Target, bacterial alpha-ribazole phosphatase: MQLYLIRHPTPQVAMGICYGRTDLALAGDVAAAAARIAPQLPTQAPLFTSPLQRCRQLADALHPAPRSDPRLREMNFGAWEMRPWNQIQREALDGWAADPLGYAPPGGESVAQLQARVQDFVMELRREGLEHAALVTHAGVLKVIVGHSRQLPAREWMALKFEYESVICVSIQ

Starting minibinder, 72 residues: MSLKERVIKKFPFLLRVLLRRLGVDVDKIEILSARKVPNERNPDEKDVVITYRLPDGTIRRERFSRADSNGF

The predicted pose of the binder on its target:
Amino acid sequence: MQLYLIRHPTPQVAMGICYGRTDLALAGDVAAAAARIAPQLPTQAPLFTSPLQRCRQLADALHPAPRSDPRLREMNFGAWEMRPWNQIQREALDGWAADPLGYAPPGGESVAQLQARVQDFVMELRREGLEHAALVTHAGVLKVIVGHSRQLPAREWMALKFEYESVICVSIQ
Amino acid sequence: MSLKERVIKKFPFLLRVLLRRLGVDVDKIEILSARKVPNERNPDEKDVVITYRLPDGTIRRERFSRADSNGF
């Protein structure tokens, strides 16, 4: 199965603010973003989206009937959400660095929990027998899917970089 | 004020987070240079380009955009 992975456009938030589950608006023109992305997608592909508006609004502009799935949401940063990264206590950042897969921000989720729900979605999608599909989602979800498809160790997923509005095609066996 | 102190003062916890995603402890490196460059997709935005030396003497160059500032 060929997955077309799409990162949402730039959200309306100041640089250096932590966010994940917070339902931020988009900063720019969704129709212009869709016009740049649409030529990179296969014709007639089913499209799936995170329910968060920064993804859903793009998905609605790309497809007449996008399928929303909560497993495609960004990592929940819990108590860190909407705070400057610079205000997160050093001890918390050091705890995260010491256990990158297992550490969860207070009231949030770990990378391992994000991986579990994303892999569950991908396995379910694979059982549908689709030749290709498009996903509108977030950087953390892209890291899990791309990192796994490239057979990278989980600690190397953190180093993956994705631009806003990027389209990446991966093969899922 | 040293170059490292100036860079840290400007981006103290953000730089710490970005480098930790690469397995780099900002307290254990020497920052050789740091500059802002225009983002290729949005010229009104700036990327940060940092050149630094690891404890083993290896020199690294990294570019961080606004797009890199969020996620795990």

The binder's second helix lies along a hydrophobic target surface that includes Trp85, Leu93 and Ala97, bordered by Arg90 and Asp94. Its C-terminal end reaches toward target Tyr19, Met75 and Lys143. All structures and outcomes here are model predictions, plausible but untested by experiment. Below, residues belong to the binder unless marked as the target's.

## Design 1

Pro12 touches target Asn86, and Arg21 rests on target Met158, near the target's positive Lys143. What is p.Pro12Gly/p.Arg21Trp likely to do to binding?

Result: Likely diminish it, so the start remains the working design. Trp21 reaches target Trp96, Pro100 and Arg155, but Gly12 holds nothing steadily. Losing proline's contact and rigidity may outweigh the added packing.

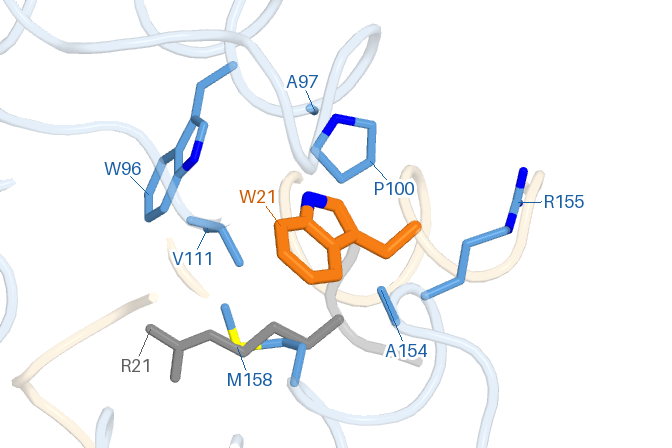
Edit p.Arg21Trp, with the old binder overlaid on the new pose: old side chain gray, new orange, and target residues, including Trp96, Pro100 and Arg155, blue. These views use one predicted model apiece and draw its polar contacts as dashes; the text follows the consensus of the predictions, so the two can differ.

## Design 2

Leu22 touches target Ala159, and Asn70 hydrogen-bonds to the backbone of target Tyr19. If built, would p.Leu22Met/p.Asn70Phe bind better than the working design?

Result: Probably not; it is predicted to fall far short. No reliable bound arrangement emerges, so contacts cannot explain the loss.

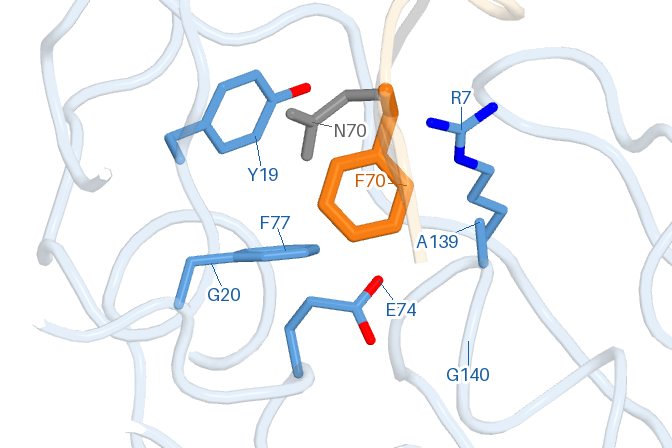
Edit p.Asn70Phe, with target Tyr19, Glu74 and Phe77.

## Design 3

Lys10 has no stable partner, Arg21 lies by target Lys143 and Met158, and Asn70 bonds to target Tyr19. Would p.Lys10Tyr/p.Arg21Met/p.Asn70Asp lose grip?

Result: No, its predicted grip tightens, and it becomes the working design. The binder shifts, setting Tyr10 against target Met15 and Met21 against target Ala97 and Pro100. Asp70 hydrogen-bonds with target Gly16, Trp85 and Tyr164, while Phe13 gains target Trp80 and Trp85. New packing, new bonds and relief of charge repulsion may all contribute.

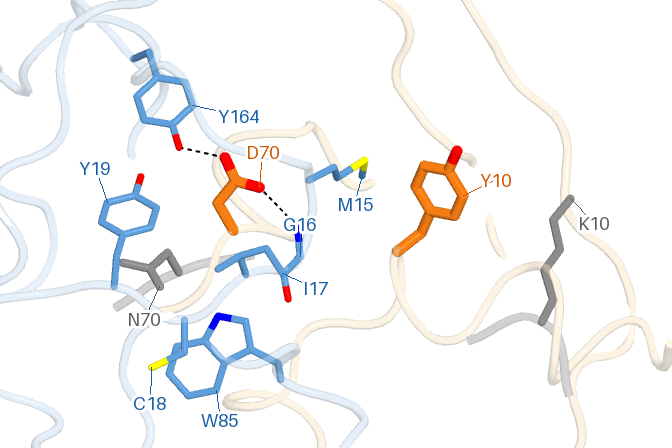
Edits p.Asn70Asp/p.Lys10Tyr, with target Met15, Gly16, Trp85 and Tyr164.

## Design 4

Leu14 now touches target Trp96 and Met158, and Val17 touches target Trp96 and Ala97. What would you expect from p.Leu14Arg/p.Val17Ile?

Result: Expect stronger binding, probably; both edits are carried forward. Ile17 adds target Leu93 and Met158, suggesting that its extra carbon fills hydrophobic space. Arg14 lies against target Met158 and Lys161, despite sharing the lysine's charge. Neither edit can be credited alone.

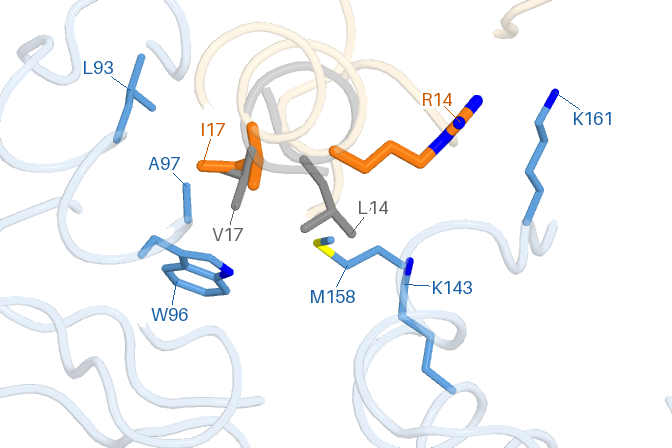
Edits p.Val17Ile/p.Leu14Arg, with target Leu93, Trp96, Met158 and Lys161.

## Design 5

Tyr10 covers target Met15 and Gly16, Arg20 forms a salt bridge with target Asp94, and Ser65 hydrogen-bonds to target Glu163. Is p.Tyr10Gln/p.Arg20Trp/p.Ser65Thr bad news for binding?

Result: Yes, the prediction is very bad news. Gln10 disengages, Trp20 moves toward target Pro100 and Arg155, and Thr65 keeps its neighbour but loses the hydrogen bond. Tryptophan's packing apparently cannot repay these losses.

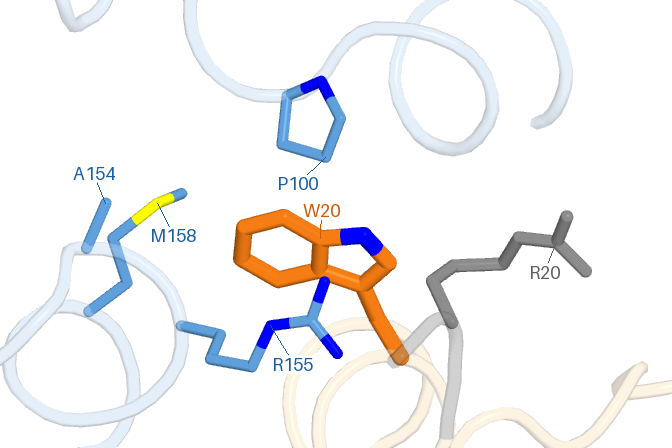
Edit p.Arg20Trp, with target Pro100, Arg155 and Met158, the old binder overlaid on the new pose.

## Design 6

Tyr10 rests on target Met15, Ile17 nestles among target Leu93, Trp96, Ala97 and Met158, and Met21 touches target Ala97. How is p.Tyr10Ser/p.Ile17Trp/p.Met21Val likely to affect binding?

Result: It likely diminishes it greatly. Ser10 makes no lasting contact, Trp17 trades target Leu93 and Ala97 for Pro100, and Val21 adds target Arg155. Serine may be too short for its place, and tryptophan too bulky.

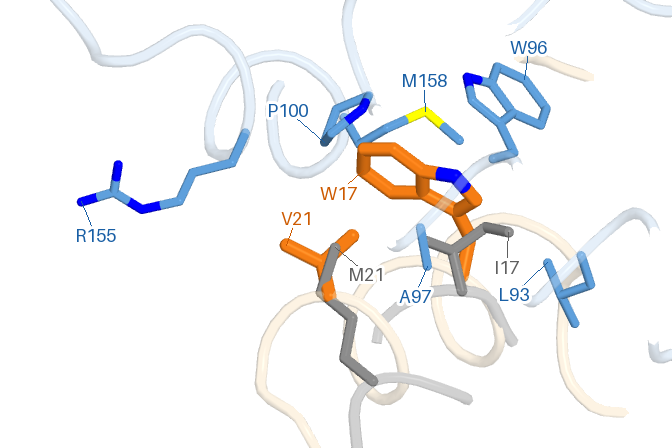
Edits p.Ile17Trp/p.Met21Val, with target Trp96, Ala97, Pro100 and Arg155.

## Design 7

Phe13 sits among target Trp80, Trp85, Ile88, Leu93 and Trp96. Arg20 pairs with target Asp94, and Glu45 grazes target Thr10. Would p.Phe13Met/p.Arg20Gly/p.Glu45Ile beat the working design?

Result: Probably not; modelled binding is far weaker. Met13 misses target Trp80 and Ile88, and neither Gly20 nor Ile45 stays engaged. Methionine probably fills the aromatic cluster poorly, while glycine removes the salt bridge and may destabilize the helix.

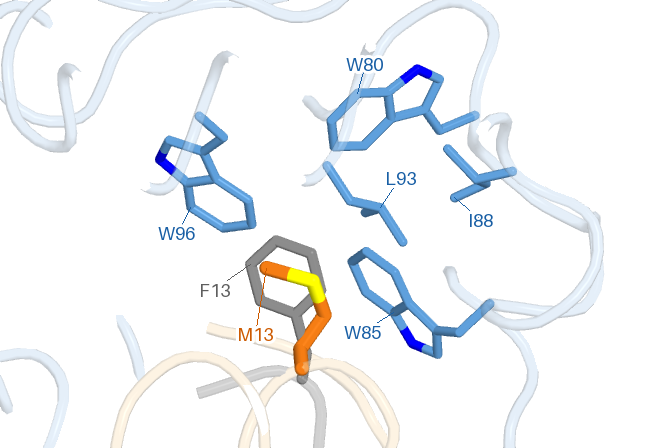
Edit p.Phe13Met, with target Trp80, Trp85 and Trp96.

## Design 8

Lys9 brushes target Asn86, and Asp25 forms a salt bridge with target Arg90. Phe72 fills a pocket of target Met75, Phe77, Trp85, Trp96 and Gly140. Would p.Lys9Arg/p.Asp25Asn/p.Phe72Arg loosen the binder's grip?

Result: Yes, its predicted grip loosens sharply. The binder cannot be placed reliably, leaving its new contacts unknown. Putting a charge in a hydrophobic pocket and neutralizing Asp25 are both plausible costs.

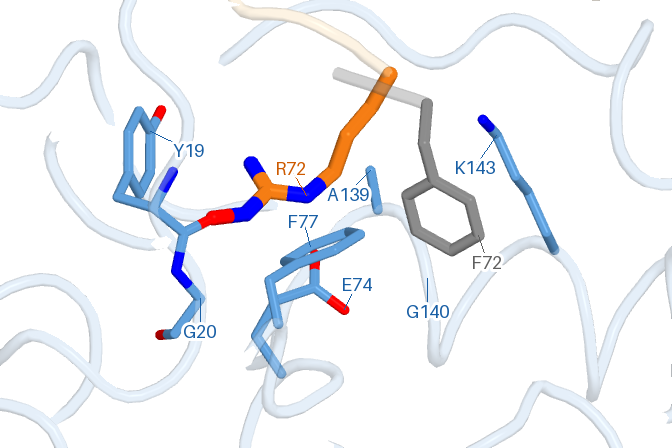
Edit p.Phe72Arg, with target Glu74, Phe77 and Lys143.

## Design 9

Phe13 occupies the target's tryptophan cluster, while Arg20 lies along target Arg90 and Leu93 and pairs with target Asp94. What would you expect from p.Phe13Tyr/p.Arg20Thr?

Result: Expect much weaker binding. Tyr13 retains only target Trp85 and Leu93, and Thr20 touches target Ala97. The added hydroxyl may suit the cluster poorly, though the missing salt bridge could matter as much.

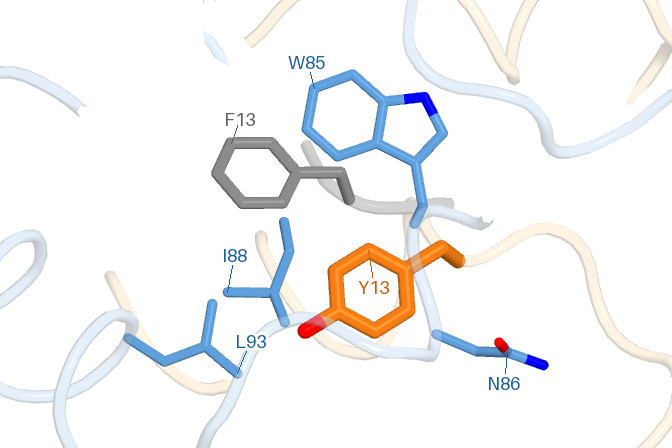
Edit p.Phe13Tyr, with target Trp85, Ile88 and Leu93, the old binder overlaid on the new pose.

## Design 10

Arg20 bridges to target Asp94, and Phe72 sits in its pocket, its backbone bonded to target Lys143. Does p.Arg20Met/p.Phe72Ile spell bad news for binding?

Result: Yes, a large loss is predicted. Met20 merely skims target Ala97. Ile72 keeps the backbone bond and touches target Phe77 and Trp96, but loses target Met75, Trp85 and Gly140. Hydrophobicity alone seems unable to replace both the charge and the ring.

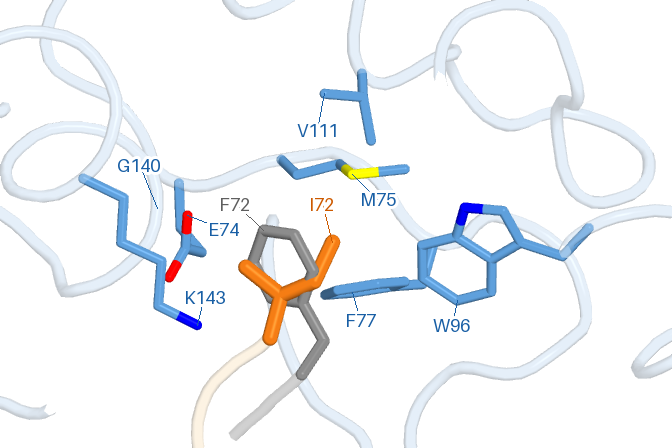
Edit p.Phe72Ile, with target Met75, Phe77 and Trp96.

## Design 11

Arg14 touches target Met158 and Lys161, and Asp70 bonds with target Gly16, Trp85 and Tyr164. What is p.Arg14Phe/p.Asp70Leu likely to do to binding?

Result: Likely weaken it severely. The binder repositions, bringing Phe14 to target Trp85 and Leu93 and Leu70 to target Trp96 and Lys143, while Tyr10 and Phe13 lose packing. Asp70's polar network may help hold the working arrangement.

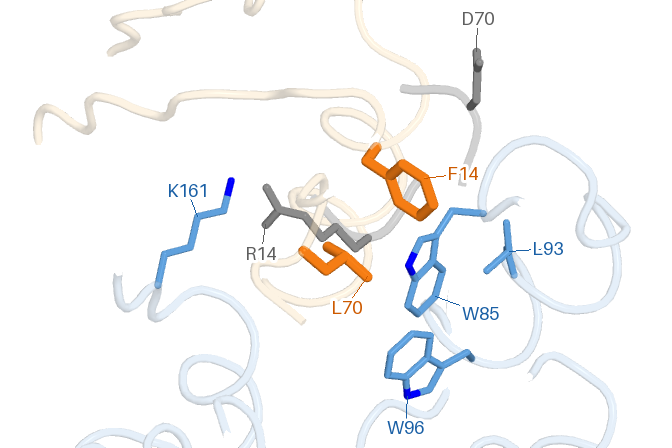
Edits p.Asp70Leu/p.Arg14Phe, with target Trp85, Leu93 and Trp96, the old binder overlaid on the new pose.

## Design 12

Phe13 and Ile17 share target Leu93 and Trp96, and Met21 meets target Ala97. If built, would p.Phe13Leu/p.Ile17Leu/p.Met21Tyr outdo the working design?

Result: Probably not; its computed binding falls far behind. Neither leucine reaches target Leu93, Leu13 also loses target Trp80 and Ile88, and Tyr21 turns to target Arg155. This surface appears to select for shape as well as hydrophobicity.

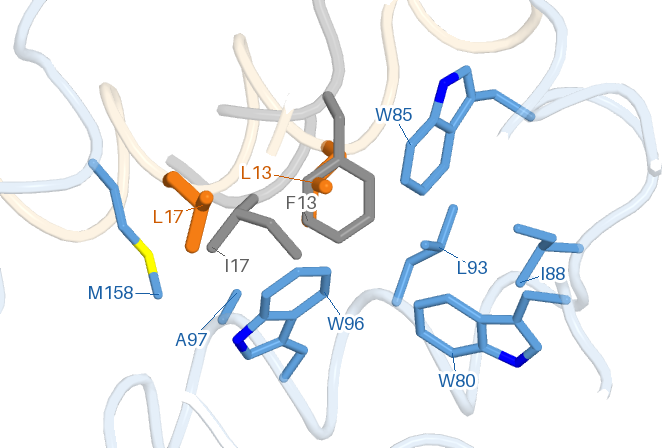
Edits p.Phe13Leu/p.Ile17Leu, with target Trp85, Leu93, Trp96 and Met158.

## Design 13

Ile17 spans target Leu93, Trp96, Ala97 and Met158, and Asn39 grazes target Glu163. Arg41 touches target Glu163 and Ser166 and bonds to the backbone of target Glu165. Would p.Ile17Leu/p.Asn39Ser/p.Arg41His lose grip?

Result: Yes, its grip is expected to loosen. Leu17 keeps the same partners, Ser39 disengages, and His41 retains only target Glu163. Histidine's shorter reach may be responsible, although Phe13 also loses target Trp80.

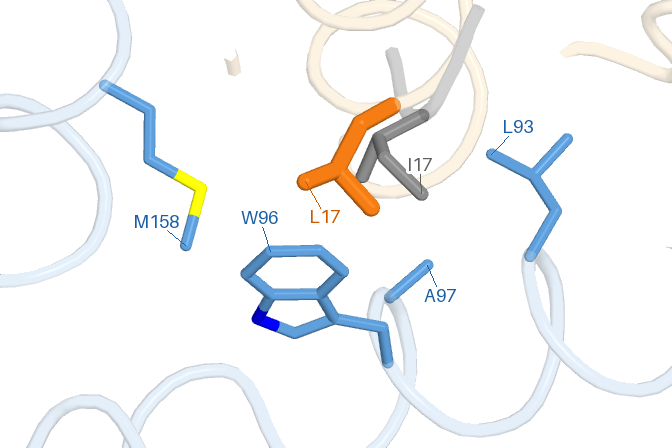
Edit p.Ile17Leu, with target Leu93, Trp96, Ala97 and Met158.

## Design 14

Leu18 only brushes target Met158, and Glu62 has no regular target partner. What would you expect from p.Leu18Gly/p.Glu62Lys?

Result: Expect weaker binding. Neither new residue engages the target, so direct contacts explain little. Glycine may loosen the helix, and Arg63 loses its backbone bond to target Lys161.

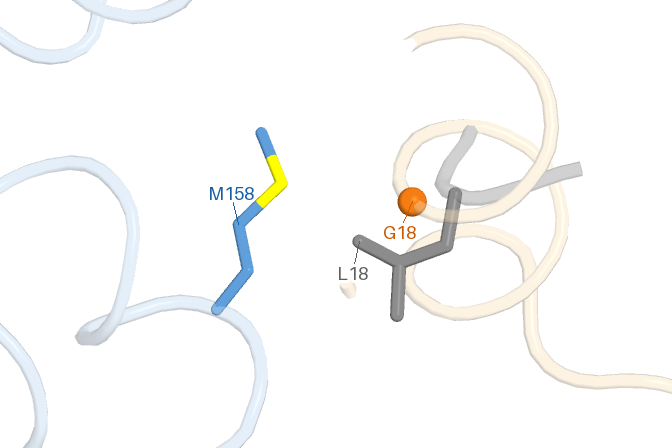
Edit p.Leu18Gly, with target Met158.

## Design 15

Asn39 lightly meets target Glu163, while Glu62 holds nothing on the target. Is p.Asn39Asp/p.Glu62Pro bad news for binding?

Result: Yes, predicted binding drops steeply. Neither replacement makes lasting contact, so the cause is probably indirect. Proline may distort its strand, and Asp39 may be repelled by target Glu163.

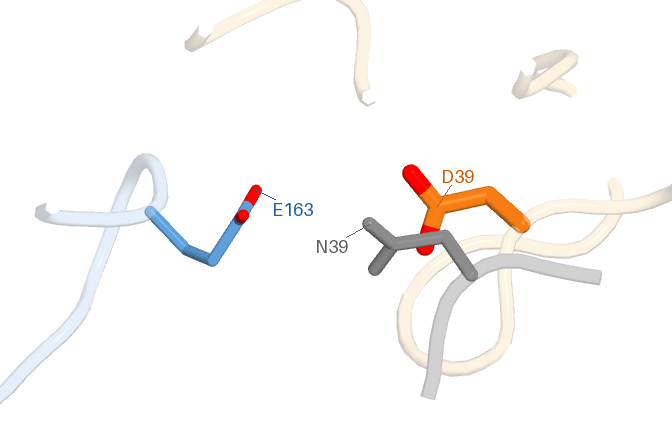
Edit p.Asn39Asp, with target Glu163.

## What this target wants

The best overall is design 4, which carries p.Lys10Tyr/p.Leu14Arg/p.Val17Ile/p.Arg21Met/p.Asn70Asp. It has a confidently modelled interface and is predicted to bind far better than the start.

Final sequence: MSLKERVIKYFPFRLRILLRMLGVDVDKIEILSARKVPNERNPDEKDVVITYRLPDGTIRRERFSRADSDGF

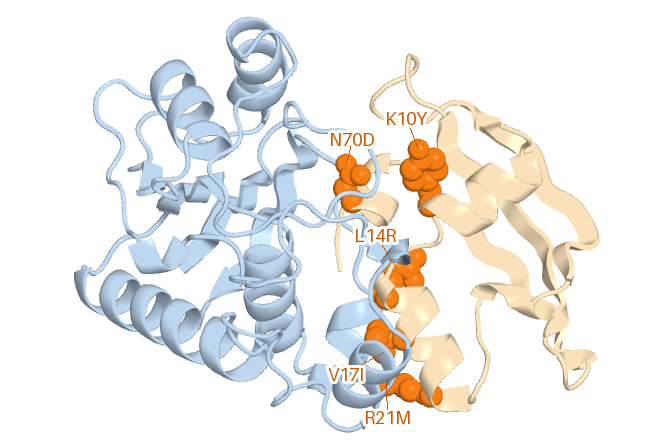
The final complex, with the target pale blue, the binder pale orange and side chains that differ from the start as orange spheres.

Because every design combines edits, preferences at single positions are inferences. The predictions favor phenylalanine at binder positions 13 and 72 to fill the target's aromatic hollows, and tyrosine at 10 against target Met15. Along the second helix, they favor medium-sized hydrophobic residues, Ile17 and Met21, alongside Arg14.

Around this core, they favor polar links: Arg20 to target Asp94, Asp25 to target Arg90, Arg41 to the backbone of target Glu165, Ser65 to target Glu163, and Asp70 to target Gly16 and Tyr164.

They argue against replacing the rings at 10, 13 and 72, removing the charge at 20, or placing a bulky hydrophobic residue at 70. Glycine in the second helix and proline in the third strand also look costly, even where the side chain hardly meets the target.